A minibinder against a bacterial YbaB/EbfC protein

A methionine near the end of the target's chain lay in a cluster of nonpolar side chains from the starting binder. The target was a bacterial nucleoid-associated protein of the YbaB/EbfC family, possibly just one domain of it, and the binder had 87 residues. All structures and binding effects described here were predicted by computer, and none was measured in a laboratory.

Target sequence: MFDKLKQLNQIRQLKNELEKESREVEKEGVKVKVNGKMEVLEITLNPELDSLRQGQIIKECINEAMKQIQKAAAEMMFKMQ

Starting binder sequence: MSEVIKIIEELIKEIENNSPEEVIKALKKMIKELSKSDEKMAQIFALVLDTYLKNLEMTDDDKDKEETLKNLAKVLKMMLKKLKKNQ

The predicted pose of the binder on its target:
Amino acid sequence: MFDKLKQLNQIRQLKNELEKESREVEKEGVKVKVNGKMEVLEITLNPELDSLRQGQIIKECINEAMKQIQKAAAEMMFKMQ
Amino acid sequence: MSEVIKIIEELIKEIENNSPEEVIKALKKMIKELSKSDEKMAQIFALVLDTYLKNLEMTDDDKDKEETLKNLAKVLKMMLKKLKKNQ
């Protein structure tokens, strides 16, 4: 019984650690920070970019930050091997 | 461990042969199944797959969905290679 409870607690801790992971991506003065729950935590704009370019860069930063989090999750699994 | 290998093989086939919408549906089912498993590695795998599902659910652009699934397939093939080496 304690061994199964220990395993469940370890999985919960790994989930919490992953969800607290964050990645920040900066392109052309725009910064975006995303966590392991795929929540956007912060966006910093570059007021010198026009609206269309700004939107495109924000999208690219979000996609890249999510990709970095996915890589971190996969690395976590490889370490547990 | 054979449960994780079996699901990896199935998911790779889903990605290669089906639309992103069909793959997302299969992914949801596989995550639920893995989360209920007694195997520690299956539950960890469910956490990894969940990051891809959350990304896909935030993405409306079909091109971005396809890129995400391509990256998932690449990771799955690496995982499969490592897991089969240990057999």
């Amino acid at each position: 019984m304690f061994d199964k409870l220990k395993q469940l607690n370890q999985i919960r801790q790994l989930k919490n650690e992953l969800e607290k992971e964050s990645r920040e991506v900066e392109k052309e003065g725009v910064k975006v920070k995303v966590n392991g729950k795929m929540e956007v935590l912060e966006i910093t704009l570059n007021p010198e970019l026009d609206s269309l370019r700004q939107g495109q860069i924000i999208k690219e930063c979000i996609n890249e930050a999510m990709k970095q989090i996915q890589k971190a999750a996969a690395e976590m699994m490889f370490k547990m091997q | 461990m054979s449960e994780v290998i079996k699901i990896i093989e199935e998911l790779i086939k889903e990605i290669e042969n089906n639309s992103p919408e069909e793959v997302i549906k299969a992914l949801k089912k596989m995550i639920k199944e893995l989360s209920k498993s007694d195997e520690k590695m299956a539950q960890i795998f469910a956490l990894v797959l969940d990051t891809y599902l959350k990304n896909l659910e935030m993405t409306d652009d079909d091109k971005d969905k396809e890129e995400t699934l391509k990256n998932l397939a690449k990771v799955l093939k690496m995982m499969l290679k490592k897991l089969k080496k240990n057999q």

That methionine was the target's M77, in a mostly helical site. The binder's helix 3 ran along the target's I11, L14, L18, M77 and Q70, while helix 4 and the loops flanking helix 3 supplied further contacts. Each trial made substitutions in the best binder so far, called the template, and was judged against it.

Trial 1 combined E39L and D61Y, both in binder loops, and the variant was predicted to perform far worse than the template. E39 had only grazed the target's Q7, whereas D61 had formed a salt bridge with the target's K59. Tyrosine lacks the charge for that pairing, but no reliable complex emerged, and the two substitutions could not be judged separately.

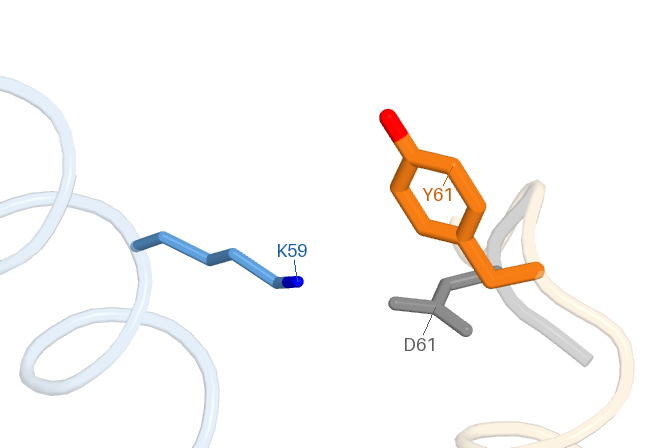
D61Y is shown with the target's K59, with the old side chain in gray, the new one in orange and target residues in blue. These views use one predicted model apiece and draw its polar contacts as dashes; the discussion ignores those that don't recur across predictions.

Trial 2 made Y52R in helix 3, and the modelled interface bound worse. The tyrosine had packed against the target's Q70; arginine did so too and added a hydrogen bond. However, the binder's N55 lost its own hydrogen bond to Q70 and its packing on the target's M66, and the D61 salt bridge disappeared. The new bond apparently came at the expense of existing ones.

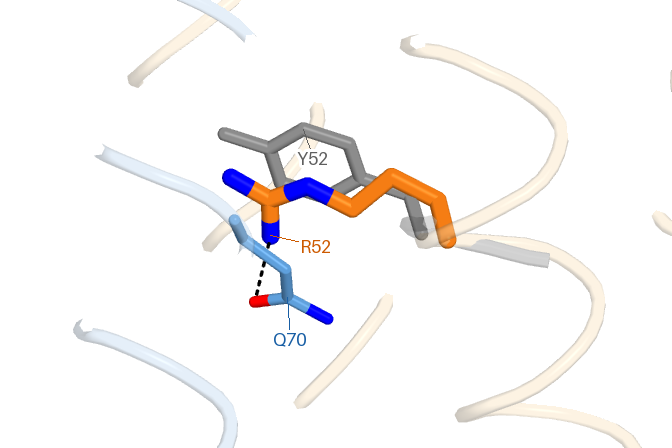
Y52R is shown with the target's Q70.

Trial 3 introduced T51L in helix 3, which honestly looked like a step backward in the prediction. Threonine had rested on the target's L18, and leucine reached the target's M38 as well. Yet the binder's N55 again lost its hydrogen bond to the target's Q70, suggesting that the extra bulk disturbed the neighboring turn of the helix.

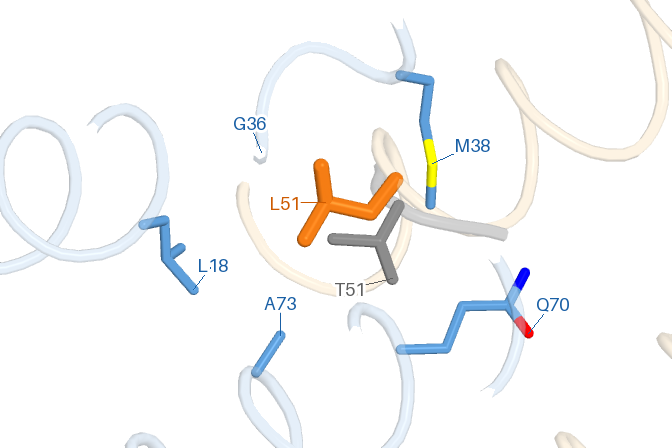
T51L is shown with the target's L18, G36, M38, Q70 and A73.

Trial 4 placed F45W in helix 3, and affinity for the target was expected to fall. Both rings packed on the target's M77. With tryptophan, the binder's M79 gained contact with the target's Q81, but the binder's M41 came away from M77. The larger ring may have crowded a space that several side chains shared.

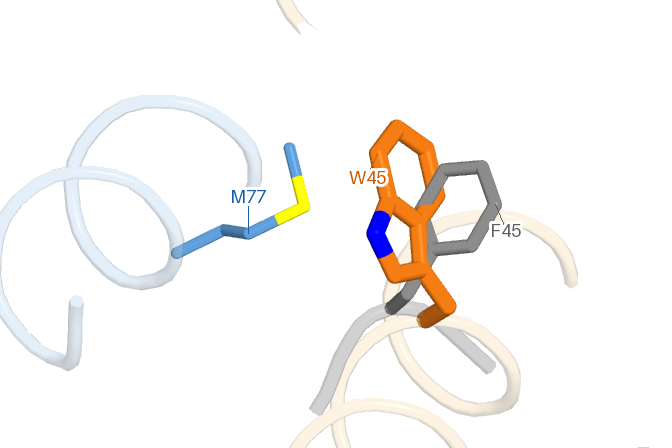
F45W is shown with the target's M77.

Trial 5 applied Y52F in helix 3 and M79I in helix 4, and binding was predicted to persist about unchanged. Phenylalanine kept the packing on the target's Q70, while isoleucine kept the target's M77 and F78 but lost A74. The binder's N55 also let go of Q70, and its D64 lost a hydrogen bond to the target's N63. The tyrosine hydroxyl seemed dispensable in this pairing, but the template was kept.

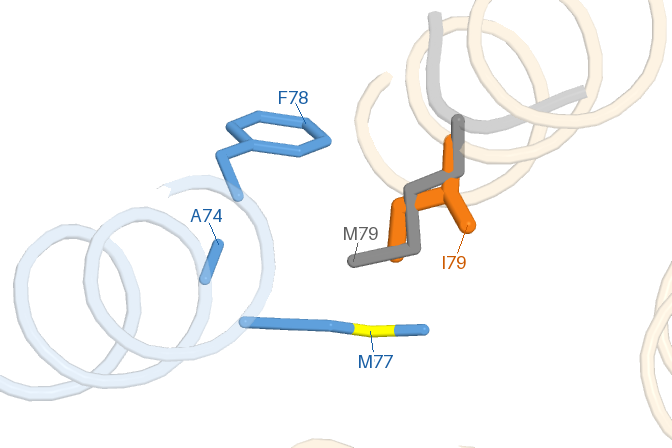
M79I is shown with the target's A74, M77 and F78.

Trial 6 paired M41L with Y52N, both in helix 3, and the variant performed far worse than the template in the computation. M41 had lain against the target's M77, M80 and Q81, and Y52 against its Q70. Branched leucine is less adaptable than methionine, and asparagine offers little of a ring's surface. Either could have mattered, since no dependable pose was found.

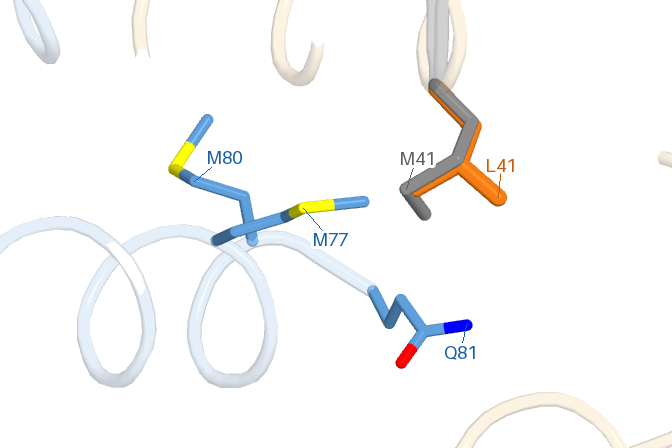
M41L is shown with the target's M77, M80 and Q81.

Trial 7 joined E39A in a loop with F45L in helix 3, and the interface was predicted to bind far worse. E39 had scarcely met the target's Q7, so the loss of the F45 ring from the target's M77 was the more obvious suspect. Aromatic rings pack well against methionine sulfur, but this remained an inference, with both positions changed and the placement of the binder uncertain.

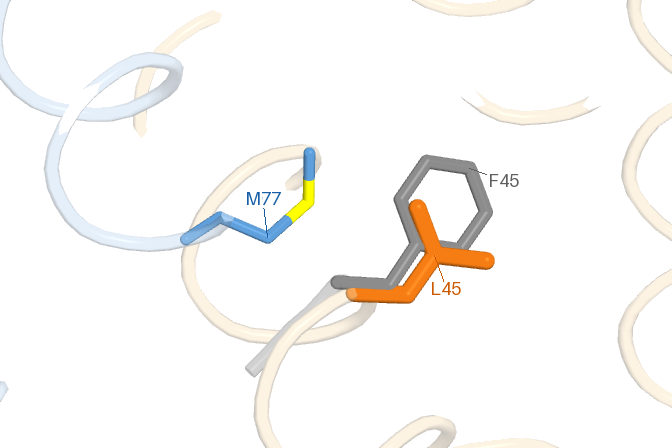
F45L is shown with the target's M77.

Trial 8 made Y52D alone, and the modelled mutant looked like a large step backward. The ring that had covered the target's Q70 became a short, charged side chain, and no trustworthy complex formed. Aspartate is costly to bury and a poor helix former, either of which could explain the result.

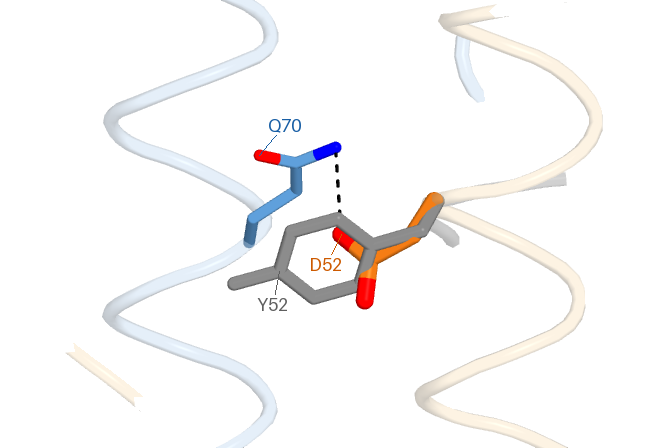
Y52D is shown with the target's Q70.

Trial 9 put D64M in helix 4, and the predicted affinity fell. Aspartate had made a salt bridge with the target's K59 and a hydrogen bond with its N63. Methionine merely packed on N63, and the binder's N55 lost touch with the target's Q70. Nonpolar contact seemed a poor exchange at this polar end of the site.

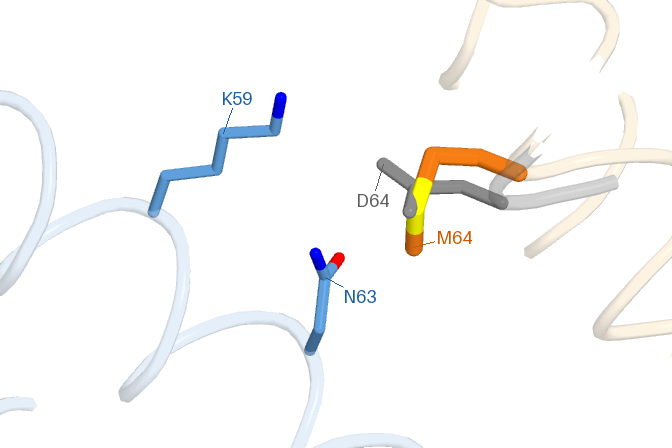
D64M is shown with the target's K59 and N63.

Trial 10 applied E39M in the loop and K40E in helix 3, and contact with the target was expected to weaken. Position 39 still only brushed the target's Q7. Glutamate at 40 kept lysine's packing on Q7 but lost its hydrogen bond to the target's Q10. Farther off, the binder's M41 left the target's M77 and its M79 left F78, hinting that the pair loosened the nonpolar cluster.

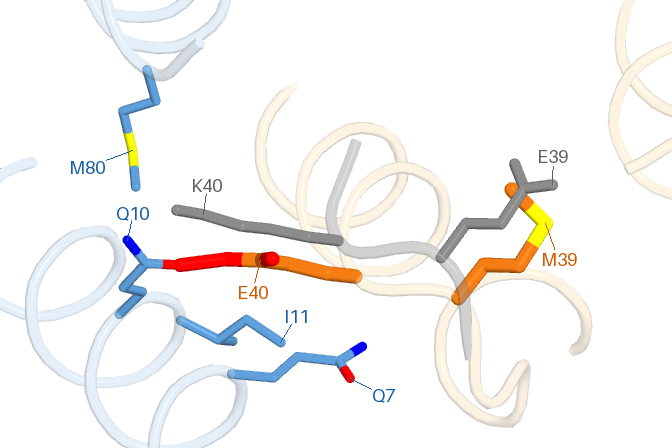
K40E and E39M are shown with the target's Q7, Q10, I11 and M80.

Trial 11 introduced T51Y in helix 3, and the variant was predicted to perform worse than the template. Tyrosine kept threonine's contact with the target's L18, added G36, I69 and A73, and hydrogen-bonded to the G36 backbone. These gains did not explain the outcome, although both enlargements at position 51 had now fared worse.

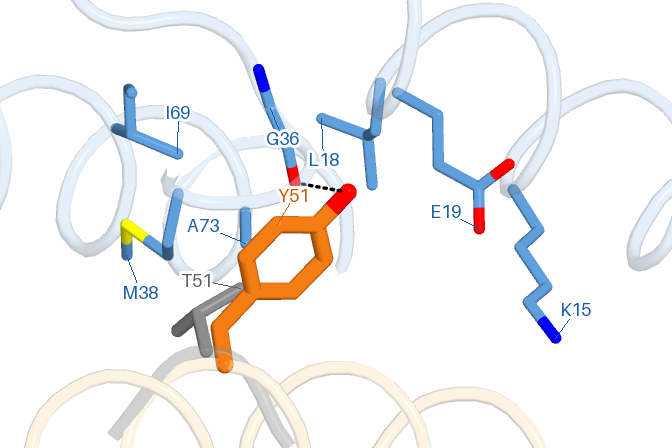
T51Y is shown with the target's K15, L18, E19, G36, M38, I69 and A73.

Trial 12 made N55H in helix 3, and the computed interface bound far better. Asparagine had packed on the target's M66 and Q70 and hydrogen-bonded to Q70. Histidine kept all of this and also packed on and hydrogen-bonded to the target's N63. Its ring, with two nitrogens, seemed well suited to bridging two amides. Elsewhere, the binder's D61 packed on the target's K59 and its K82 bonded to the backbone of the target's F78, though its M58 left the target's M38. This variant became the template.

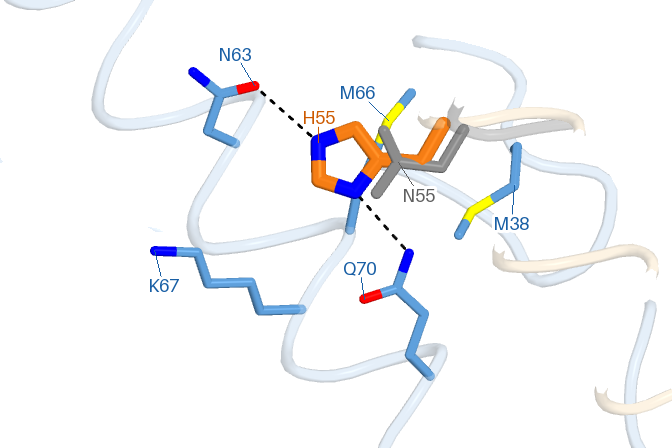
N55H is shown with the target's M38, N63, M66, K67 and Q70.

Trial 13 combined Y52L in helix 3 with D64N in helix 4, and the prediction looked like a major step backward. The pair removed both the ring against the target's Q70 and the charge that had paired with its K59. No credible pose remained to show which loss mattered more.

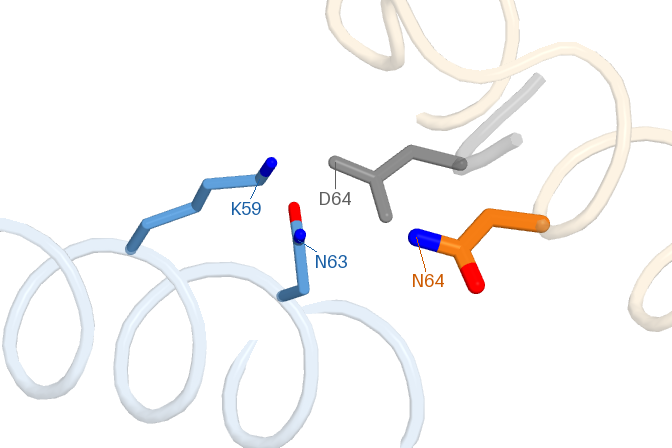
D64N is shown with the target's K59 and N63.

Trial 14 placed K40L in helix 3, and affinity was predicted to hold about steady. Lysine had packed on the target's Q7 and hydrogen-bonded to Q10. Leucine gave up that bond but packed on the target's Q7, Q10, I11 and M80, while the backbone of the binder's D38 lost its hydrogen bond to Q7. Nonpolar gains apparently balanced polar losses, and the substitution was not carried forward.

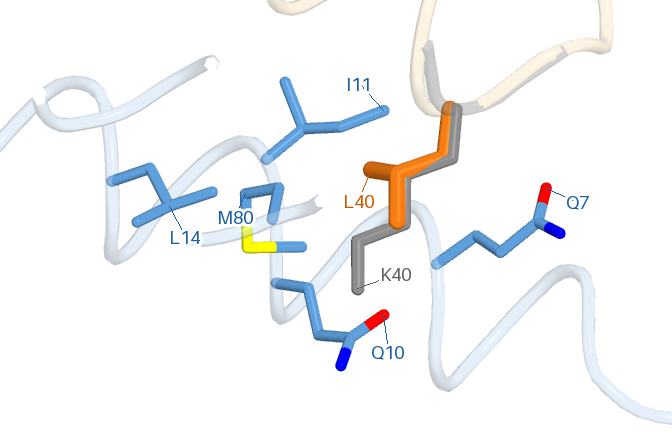
K40L is shown with the target's Q7, Q10, I11, L14 and M80.

Trial 15 applied K82F in helix 4, and the modelled binding weakened. Lysine had packed on the target's F78 and Q81 and donated a hydrogen bond to the F78 backbone. Phenylalanine, which has no side-chain donor, touched only Q81. The binder's H55 also lost its bond to the target's N63, and its M41 left the target's M77. Some new packing elsewhere evidently did not compensate.

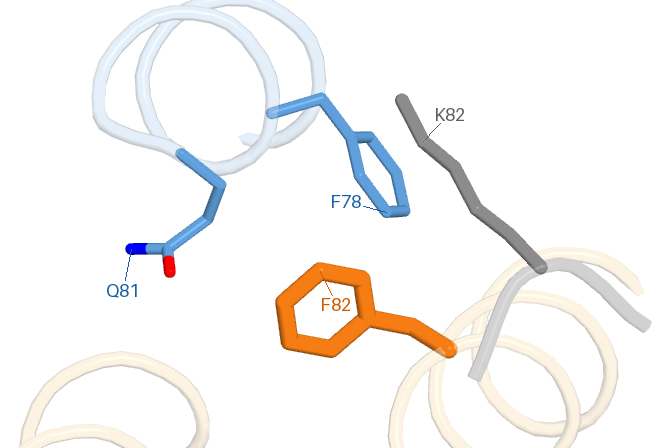
K82F is shown with the target's F78 and Q81.

Trial 16 made M41Q in helix 3, and the variant was expected to perform worse than the template. Methionine had nestled against the target's M77, M80 and Q81, whereas glutamine held no lasting contact. The binder's F45, V48 and L83 also lost packing on the target's M77, A74 and Q81, respectively. Glutamine is similar in length, so its polarity was the likely problem.

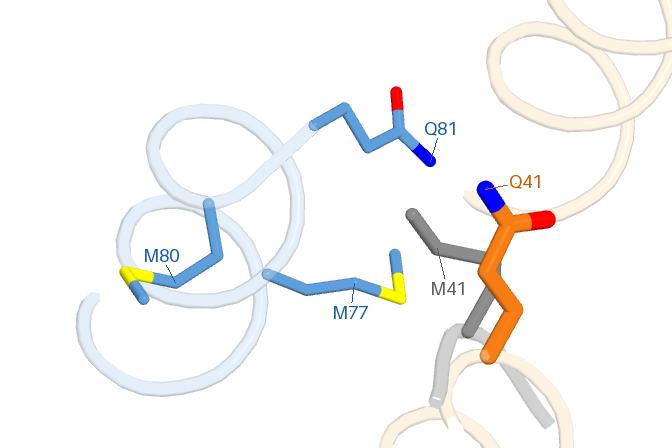
M41Q is shown with the target's M77, M80 and Q81.

Trial 17 paired D38W in a loop with H55I in helix 3, and the interface was predicted to bind far worse. D38 had formed a salt bridge with the target's K4, and H55 had linked the target's N63 and Q70. Neither replacement could reproduce those interactions. The complex could not be modelled with confidence, and the effects were inseparable.

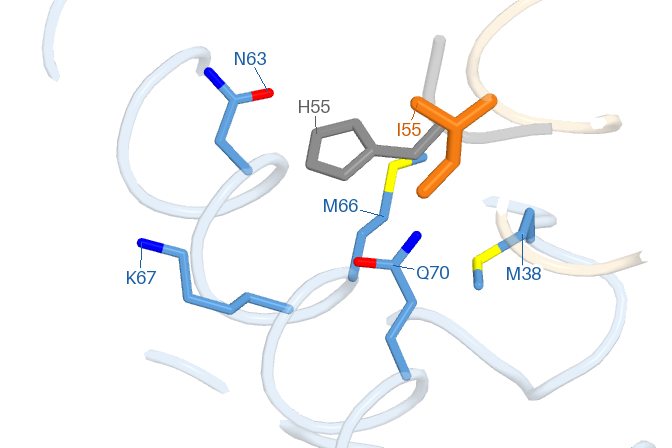
H55I is shown with the target's M38, N63, M66, K67 and Q70.

Trial 18 joined T51W in helix 3 with E67Y in helix 4, and the computed result looked like a long step backward. In this template, the T51 backbone had hydrogen-bonded to the target's Q70, and the binder's E67 had formed a salt bridge with the target's K67. No convincing pose was found. Excess bulk at 51 would fit the earlier trials, but the lost charge could also have contributed.

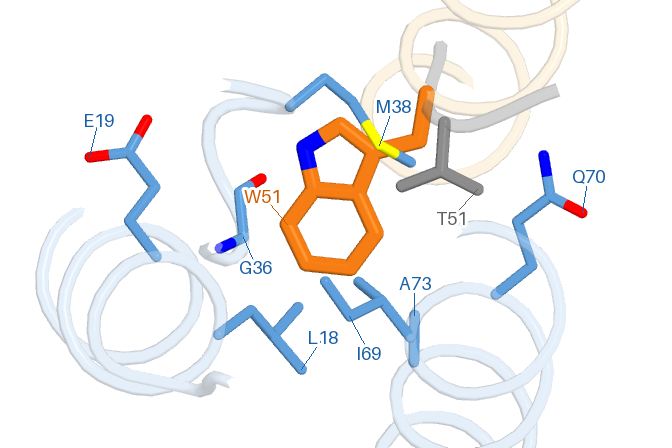
T51W is shown with the target's L18, E19, G36, M38, I69, Q70 and A73.

Trial 19 introduced I5E in helix 1 and L47Y in helix 3, and the predicted affinity rose. Position 5 had no stable target contact before or after. L47 had packed on the target's K15, while tyrosine reached the target's L18, E19 and A73 and hydrogen-bonded to its G36 backbone. The binder's K40 shifted from the target's Q7 and Q10 toward M80, and its D38 lost the bond to Q7 but packed on K4. The contacts pointed to L47Y, although it was never tested alone. Both substitutions were carried forward.

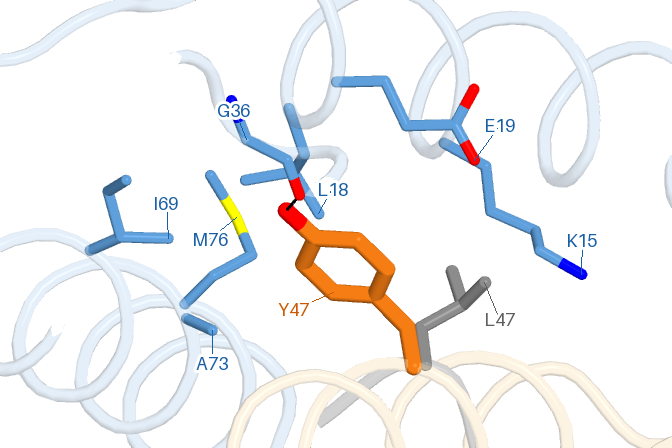
L47Y is shown with the target's K15, L18, E19, G36, I69, A73 and M76.

The best design overall thus carried I5E, L47Y and N55H. It was predicted to bind far better than the starting binder, with a confidently modelled interface.

Final binder sequence: MSEVEKIIEELIKEIENNSPEEVIKALKKMIKELSKSDEKMAQIFAYVLDTYLKHLEMTDDDKDKEETLKNLAKVLKMMLKKLKKNQ

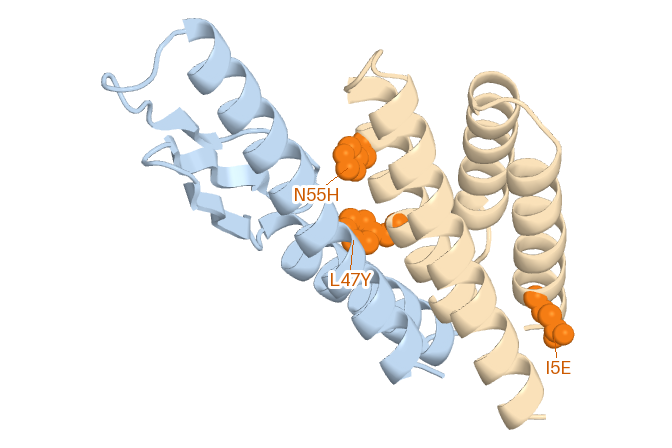
The final complex is shown with the target in pale blue, the binder in pale orange and the side chains that differ from the start as orange spheres.

The predictions favored a nonpolar cluster around the target's M77, supplied by the binder's M41, I44, F45, V48 and M79. Methionine suited position 41 better than glutamine, and phenylalanine suited 45 better than tryptophan. Positions 44 and 48 were never varied, so their importance rested on contacts alone.

Along the middle of helix 3, the predictions most clearly favored histidine at 55, bridging the target's N63 and Q70. They also favored an aromatic ring at 52 over a charged side chain, a small threonine at 51 and, probably, tyrosine at 47. Tyrosine reached the target's G36 backbone from either 47 or 51, but only the variant with it at 47 improved, so extra contacts alone were an unreliable guide.

At the edges, the predictions favored keeping the binder's D64 beside the target's K59 and N63, and its K82 beside the F78 backbone. The acidic D38, D61 and E67, facing the target's K4, K59 and K67, also seemed worth keeping, though each was changed only alongside another substitution. Position 40 tolerated lysine or leucine. The changes to avoid, on this computed evidence, were added bulk at 45 or 51, a polar side chain at 41, a charge at 52, and nonpolar replacements for the salt bridges at the rim.